# Shaping a minibinder for a Nocardiopsis DUF2795 protein

This site poses a mixed chemical problem. A helix bearing charged side chains and small serines lies beside proline-rich loops, so a binder has to cover nonpolar rings without stranding the polar groups between them. The target is a DUF2795 domain-containing protein from Nocardiopsis, and the designs are a ranked series of variants of a 93-residue minibinder.

Target sequence: MGVKRGVDGLRQILDAMDFPADKDTIVERALAADGDEEMLSALRSMPPADFNEPNEVLRAVPLPESEPRSHTESARARERGQEG

Starting binder: SEEERRRLGLLRSYDFIGEQSEGIKNKLKEIVRRAKNLRDLDRGVDELKDLVAELIRNAAKGLGVEMTDRYIDIWADWLDASSKRWYRRKLAQ

Backbone model:
């Protein structure tokens, strides 16, 4: 089993889990799935919440390159250009 | 390299916040246990929210302003929701 990293690796782990799941369970599953240290550290930095589905986790622990580029960045860029 | 230094700063910020998370949870549990009413609960939770926001700002130099504000909001929302849920459970006992 190879090392899992980044948003894709995390989503892969989360898609194999049952929800709702708490923070500790998510960290344990990421560790068991060979998540890298950046992923594990980011997951540990979340509130110790119960998460209802994978996207809630992804919103609460943004890894570098975590924002959907096509939608959010385009809207932000357009707003800045129109206002400026 | 500058990118590597920025990444290490990010990991240190994550690790510090993560190390505090159990302590923050325990402080919230204590606030809920001691709360005599909703006003008392809300006051204690607001104080904890301020402490957590300060912790994140001080630890999160590697995150940047936007991400720091996002983490502060995420933690504040969790503190509010959890305090109300745990308080209701306490009253039902």
């Amino acid at each position: 089993m190879g090392v899992k990293r980044g948003v894709d690796g995390l989503r892969q782990i989360l898609d194999a889990m049952d929800f709702p799941a708490d923070k500790d369970t998510i960290v344990e599953r990421a560790l068991a799935a060979d998540g890298d240290e950046e992923m594990l550290s980011a997951l540990r930095s979340m509130p110790p919440a119960d998460f209802n589905e994978p996207n809630e986790v992804l919103r609460a622990v943004p890894l570098p390159e975590s924002e959907p580029r096509s939608h959010t960045e385009s809207a932000r860029a357009r707003e800045r250009g129109q206002e400026g | 390299s500058e990118e590597e230094r920025r990444r290490l700063g990010l990991l240190r910020s994550y690790d510090f916040i993560g190390e505090q998370s159990e302590g923050i949870k325990n402080k919230l549990k204590e606030i809920v246990r001691r709360a005599k009413n909703l006003r008392d609960l809300d006051r204690g939770v607001d104080e904890l929210k301020d402490l957590v926001a300060e912790l994140i700002r001080n630890a999160a130099k590697g995150l940047g302003v936007e991400m720091t504000d996002r983490y502060i909001d995420i933690w504040a929302d969790w503190l509010d929701a959890s305090s109300k849920r745990w308080y209701r459970r306490k009253l039902a006992q």

All structures and outcomes here come from prediction, with nothing measured at the bench.

At the start, binder helix 1 runs along the target helix from Glu38 to Ser45, while binder helix 3 meets the target loops around Pro47 and Pro62. Each step changes the best binder so far, called the reference, and is compared with it.

## Helix 1 at the acidic patch

Step 1 changes arginine 7 to tyrosine, and the variant performs about the same in silico. The ring rests against target Glu38, which the arginine only grazes, but the closer contact brings no clear benefit. Arg7 stays.

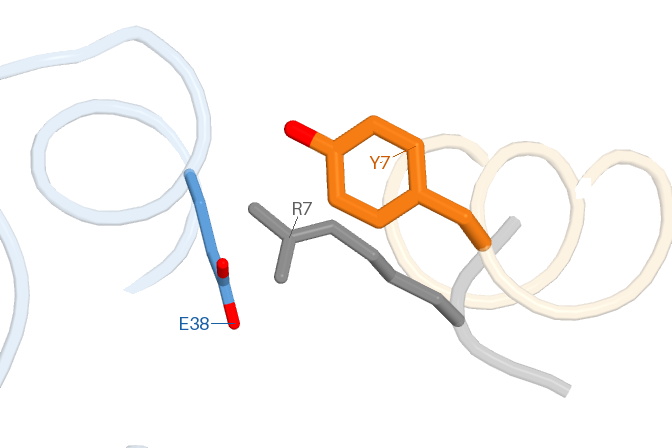
Arginine 7 to tyrosine beside target Glu38, with the old side chain gray, the new one orange and target residues blue. Each close-up shows one of several predicted models, with close polar atoms joined by dashes; a bond that most other predictions lack is treated as absent in the text.

Step 2 combines leucine 11 to isoleucine with aspartate 50 to arginine, and comes out ahead in the prediction. Ile11 reaches target Glu37 as well as the Glu38 that leucine touches, while position 50, on binder helix 2, has no lasting target contact in either form. The binder shifts, its Arg7 forming a salt bridge with target Asp36 and its Tyr71 a hydrogen bond to the backbone of target Ser45. Better seating may explain the gain, though neither change is isolated. Both enter the reference.

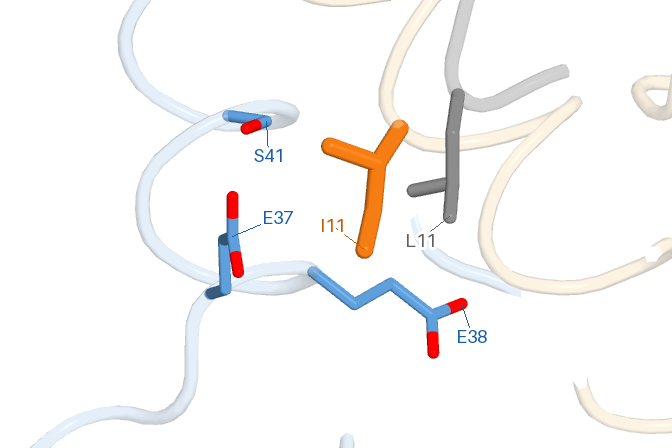
Leucine 11 to isoleucine, with target Glu37, Glu38 and Ser41.

## Around target Ser45 and Pro62

Step 3, tyrosine 71 to glutamine, is predicted to improve binding. This helix 3 residue keeps its hydrogen bonds to the side chain and backbone of target Ser45 and still touches Pro62, although it no longer packs against the serine. Binder Arg70 gains a hydrogen bond to the backbone of target Val61. Perhaps the slimmer amide does the same polar job while letting the helix settle. Gln71 is carried forward.

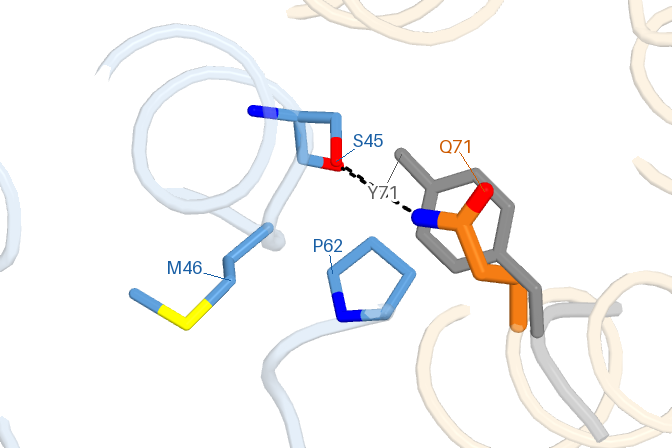
Tyrosine 71 to glutamine, with target Ser45, Met46 and Pro62.

In step 4, tyrosine 14 to arginine plus glutamine 71 to asparagine outperforms the reference in silico. On helix 1, Arg14 reproduces the tyrosine's contacts, lying across target Ser41, Ala42, Ser45 and Pro62 and hydrogen bonding to the proline's backbone. Asn71 keeps the Pro62 contact and the bond to the Ser45 backbone, but gives up the one to its hydroxyl. Binder Ile11 and Asp15 now meet target Ser41, and Asp15 pairs with target Arg44. The benefit may lie in this closer fit of the neighbors, and the double change becomes the reference.

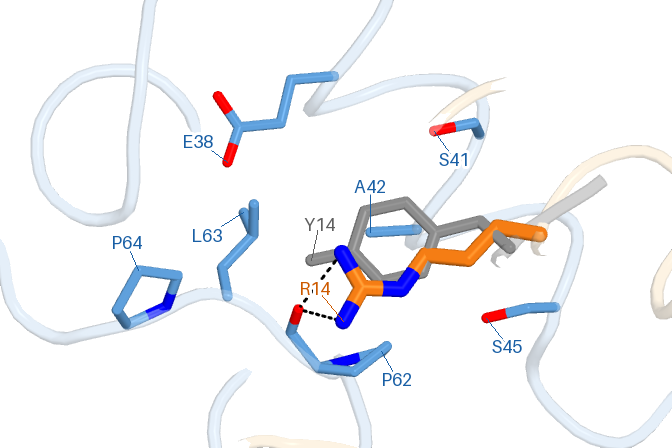
Tyrosine 14 to arginine, with target residues including Ser41, Ala42, Ser45 and Pro62.

## The middle of helix 1

Step 5 takes glycine 18 to aspartate and is computed to be unfavorable. Glycine only brushes target Arg44 and Ser45, whereas aspartate leans on Arg44 and forms a salt bridge with target Lys23. Binder Arg70 also gains a bond to the backbone of target Leu63. However, binder Arg14 loses its packing against target Pro62, and Asp15 its packing against target Ser41. The added side chain seems to disturb more than its ion pair repays, so Gly18 stays.

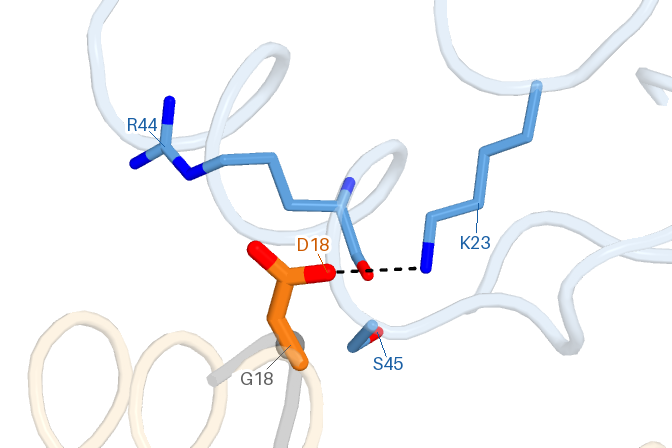
Glycine 18 to aspartate, with target Lys23, Arg44 and Ser45.

Step 6 pairs arginine 14 to lysine with glycine 18 to proline and comes out far behind in the prediction. The binder moves, and neither new residue holds a target contact. Binder Ile11, Asp15 and Ile17 lose their respective interactions with target Glu38, Arg44 and Ser45. Proline may distort the helix, and lysine lacks arginine's broad guanidinium group, but the two effects cannot be separated.

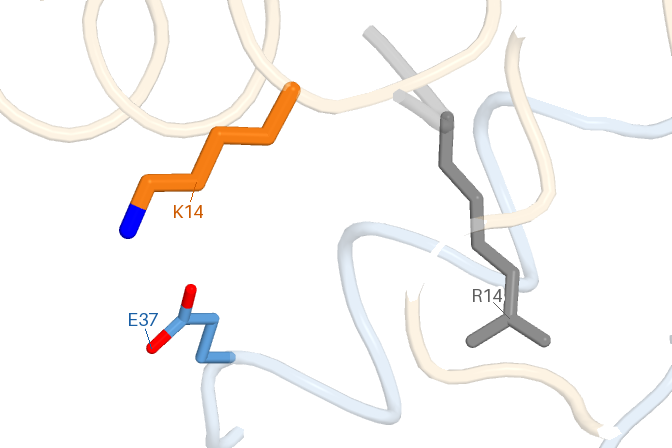
Arginine 14 to lysine near target Glu37, with the old binder overlaid on the new pose.

## Helix 3 at the proline pair

Step 7, tryptophan 75 to isoleucine with tryptophan 78 to arginine, underperforms severely in silico. In the reference, Trp75 hydrogen bonds to the backbone of target Ser45 and covers Met46, Pro47 and Pro48, while Trp78 covers target Pro47 through Ala49. The variant cannot be placed reliably, so its contacts are unknown. Flat indoles generally suit proline rings, and removing both plausibly takes away an anchor.

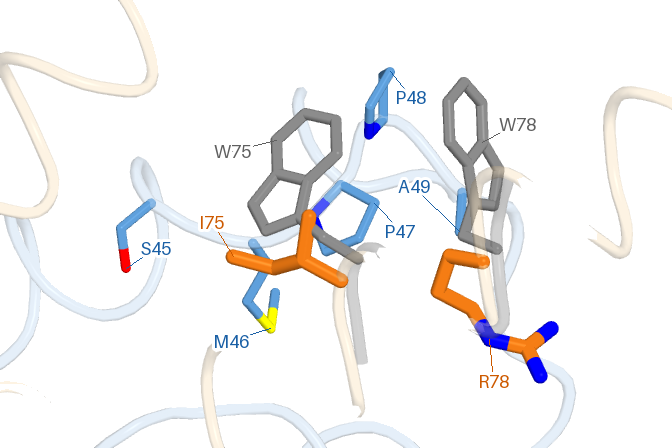
Tryptophan 75 to isoleucine and tryptophan 78 to arginine, overlaid on the earlier pose beside target Ser45 through Ala49.

## Facing target Ser41

Step 8 turns aspartate 15 to glycine, with little predicted effect on binding. The salt bridge to target Arg44 disappears and only a glancing contact with Ser41 remains. That ion pair appears dispensable, perhaps because water competes well for both charges. The reference keeps Asp15.

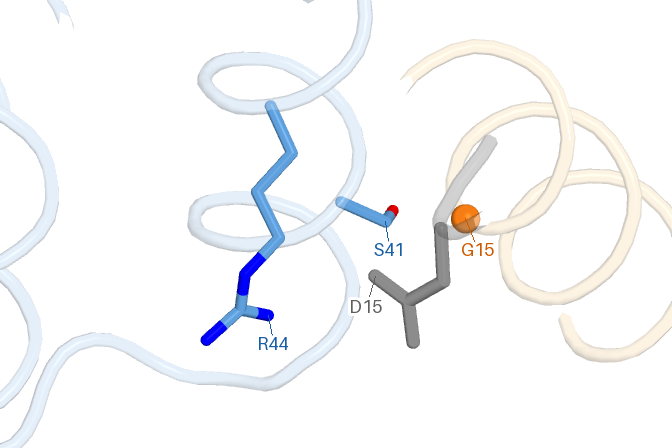
Aspartate 15 to glycine, with target Ser41 and Arg44.

Step 9 turns arginine 14 to glycine, which is predicted to impair binding. Glycine scarcely reaches the target helix and loses both the packing and the hydrogen bond at target Pro62. A new bond from the backbone of binder Ile11 to target Ser41 does not compensate, suggesting that a side chain spanning helix and loop is valuable here.

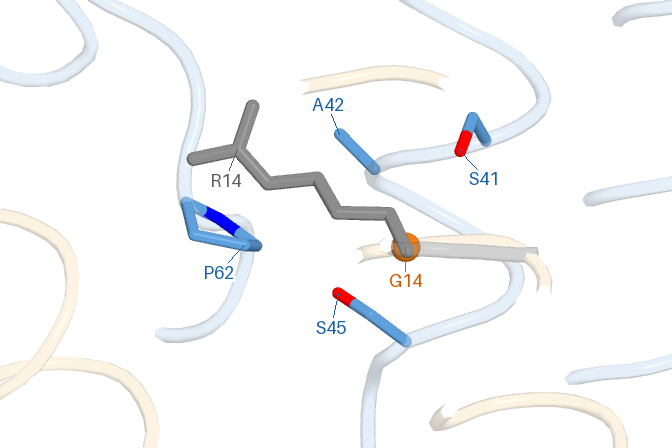
Arginine 14 to glycine, with target Ser41, Ala42, Ser45 and Pro62.

## Along the target loops

In step 10, arginine 5 to methionine with asparagine 71 to leucine comes out behind in the prediction. Position 5, on helix 1, makes no stable target contact before or after. Leu71 touches target Ser45 and Pro62, but its side chain cannot hydrogen bond, and binder Arg14 loses its packing against that proline. Covering a polar backbone group with hydrocarbon is a plausible cost, although the leucine is not tested alone.

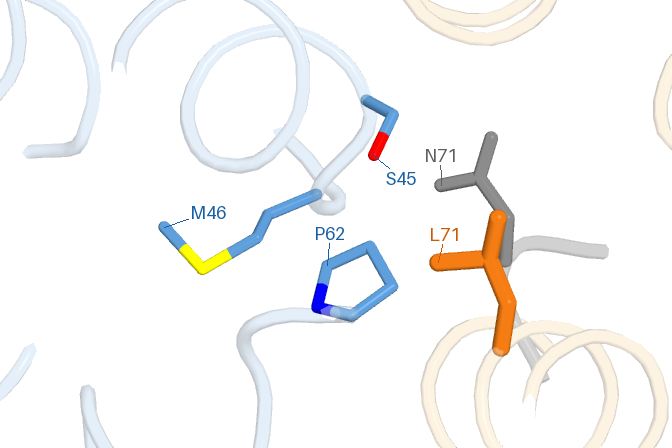
Asparagine 71 to leucine, with target Ser45, Met46 and Pro62.

Step 11 brings lysine 25 to phenylalanine and methionine 67 to arginine, a combination computed to be strongly unfavorable. On helix 1, Lys25 lies against target Pro48, which phenylalanine hardly reaches. On helix 3, Arg67 retains methionine's contacts with target Pro62 and Pro64 but loses Leu63, while binder Arg70 gains a hydrogen bond to target Ser66. Thinner packing at both loops, or a charge on a nonpolar stretch, could contribute.

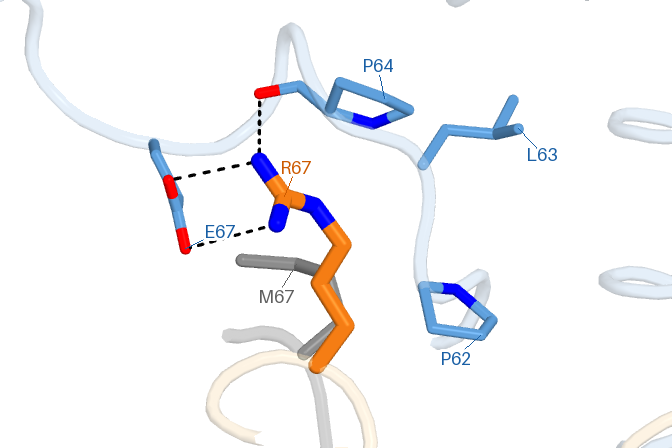
Methionine 67 to arginine, with target Pro62, Leu63, Pro64 and Glu67.

Step 12, asparagine 71 to aspartate with isoleucine 74 to glutamate, underperforms in silico. Asp71 still touches target Pro62 but loses the bond to the Ser45 backbone, as expected if the partner is a carbonyl that needs a donor. Glu74 keeps isoleucine's contacts with target Pro47 and Ala60 and adds a salt bridge to the target's Arg78. Meanwhile, binder Met67 slips off target Pro62 and Pro64. Stripping water from two carboxylates may cost more than the bridge returns.

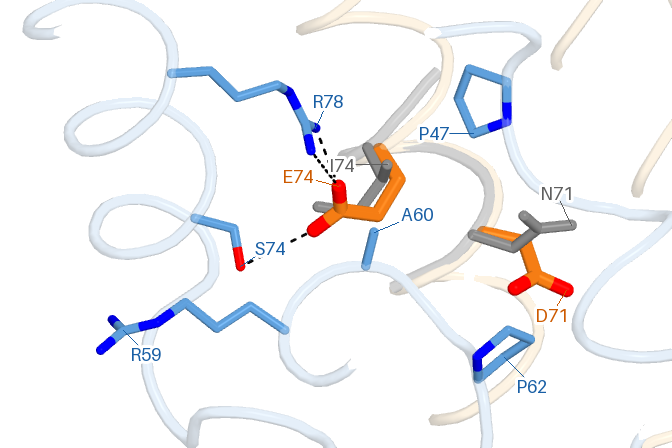
Asparagine 71 to aspartate and isoleucine 74 to glutamate near target Pro47, Ala60, Pro62 and Arg78, with the old binder overlaid on the new pose.

Step 13 joins arginine 14 to tyrosine with asparagine 71 to leucine and is predicted to impair binding. Tyr14 makes the same contacts as arginine, whereas Leu71 again lacks the bond to the backbone of target Ser45. Binder Asp15 also leaves target Ser41. The resemblance to step 10 casts suspicion on the leucine without isolating it.

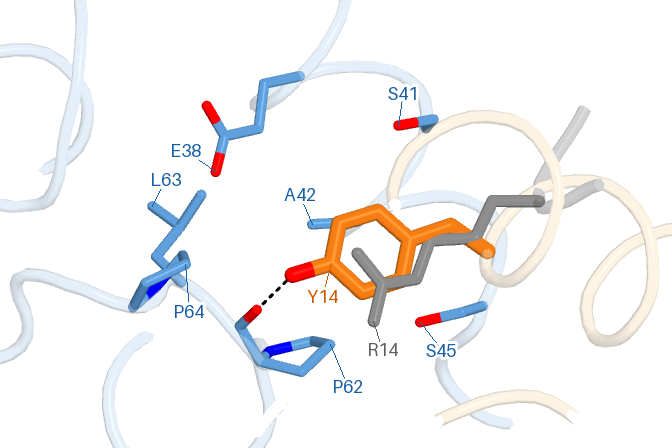
Arginine 14 to tyrosine, with target residues including Ser41, Ala42, Ser45 and Pro62.

With aspartate 15 to tryptophan and tryptophan 75 to methionine, step 14 falls far behind in the prediction. Trp15 rests on target Arg44 in place of the salt bridge. Of the indole's former partners, Met75 retains only target Pro47, and binder positions 71 and 75 both lose their bonds to the Ser45 backbone. A new contact between binder Ser21 and target Pro48 apparently does little to replace that network.

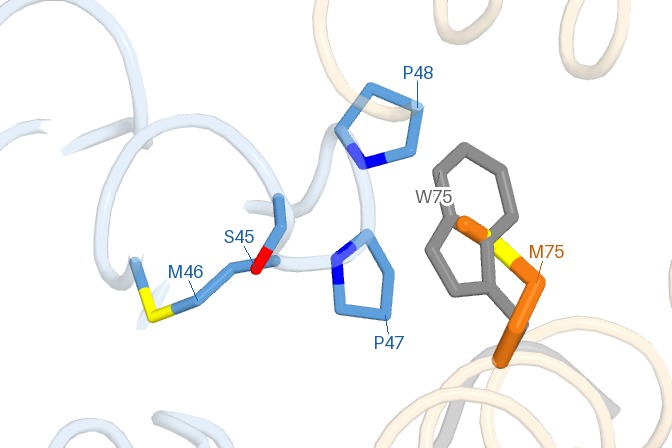
Tryptophan 75 to methionine, with target Ser45, Met46, Pro47 and Pro48.

Step 15, aspartate 15 to alanine with methionine 67 to glutamate, is computed to be unfavorable. Ala15 has no persistent target contact, and Glu67 keeps target Pro62 but loses Leu63 and Pro64. Since glycine is tolerated at binder position 15, the charge at 67 is the likelier cause, though that remains an inference.

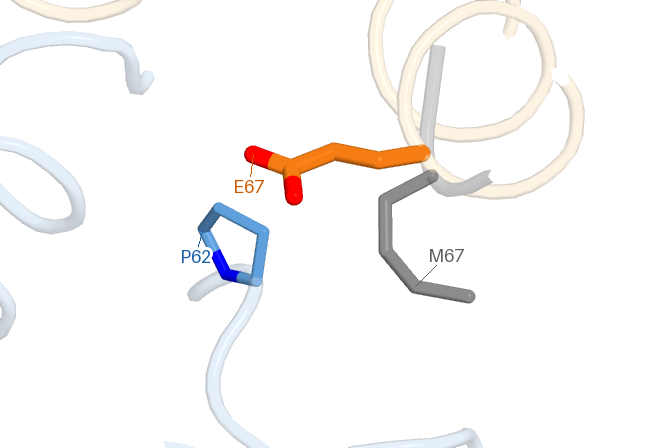
Methionine 67 to glutamate beside target Pro62, with the old binder overlaid on the new pose.

Step 16 changes isoleucine 17 to leucine and tryptophan 75 to valine, and is predicted to impair binding greatly. Ile17 sits against target Ser45 in the reference, but the variant yields no trustworthy placement to compare. Valine has neither the reach nor the hydrogen bond donor of tryptophan. Every variant lacking Trp75 fares much worse, although each carries a second change.

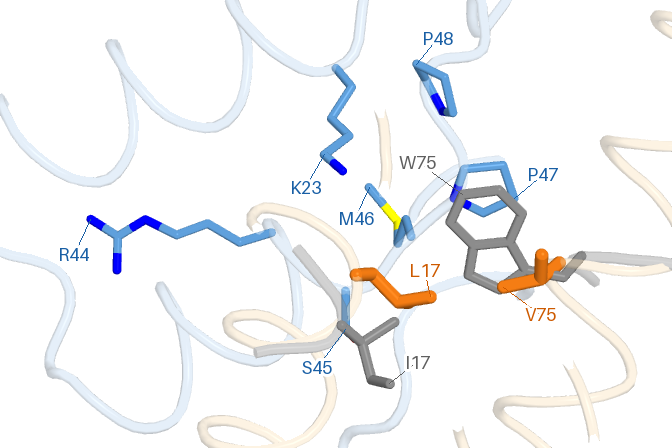
Isoleucine 17 to leucine and tryptophan 75 to valine, overlaid on the earlier pose near target Lys23 and Arg44 through Pro48.

## Beside target Glu37 and Glu38

Step 17, isoleucine 11 to valine, comes out roughly level in the prediction. Valine preserves the contacts with target Glu37, Glu38 and Ser41, so isoleucine's extra carbon seems to add little. Ile11 stays.

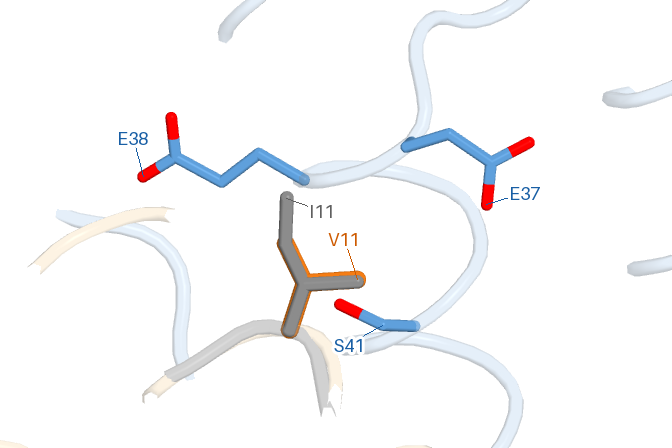
Isoleucine 11 to valine, with target Glu37, Glu38 and Ser41.

## The whole interface

The best design is the reference from step 4, which far outperforms the start in silico and has a confidently predicted interface. It carries leucine 11 to isoleucine, tyrosine 14 to arginine, aspartate 50 to arginine and tyrosine 71 to asparagine.

Final binder: SEEERRRLGLIRSRDFIGEQSEGIKNKLKEIVRRAKNLRDLDRGVDELKRLVAELIRNAAKGLGVEMTDRNIDIWADWLDASSKRWYRRKLAQ

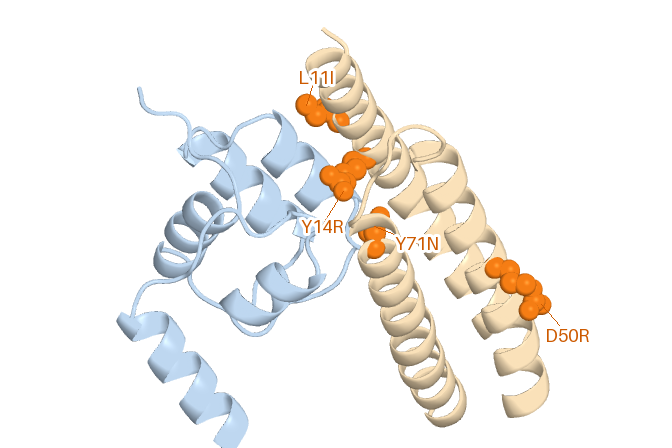
The final complex, with the target pale blue, the binder pale orange and side chains that differ from the start as orange spheres.

On binder helix 3, the predictions favor tryptophans at 75 and 78 over the target's Pro47 and Pro48, with Trp75 and a compact neutral amide at 71 both bonding to the backbone of target Ser45. Nonpolar side chains at binder positions 67 and 74 complete the loop coverage, though much of this evidence comes from paired changes.

On helix 1, they favor a branched aliphatic residue at 11, a long hydrogen bond donor such as arginine at 14, and glycine over aspartate or proline at 18. Positions 7 and 15 look more forgiving. They argue against shrinking the tryptophans, removing the donor at 71 or putting charge at 67 and 74, and a new salt bridge is no reason to accept lost packing nearby.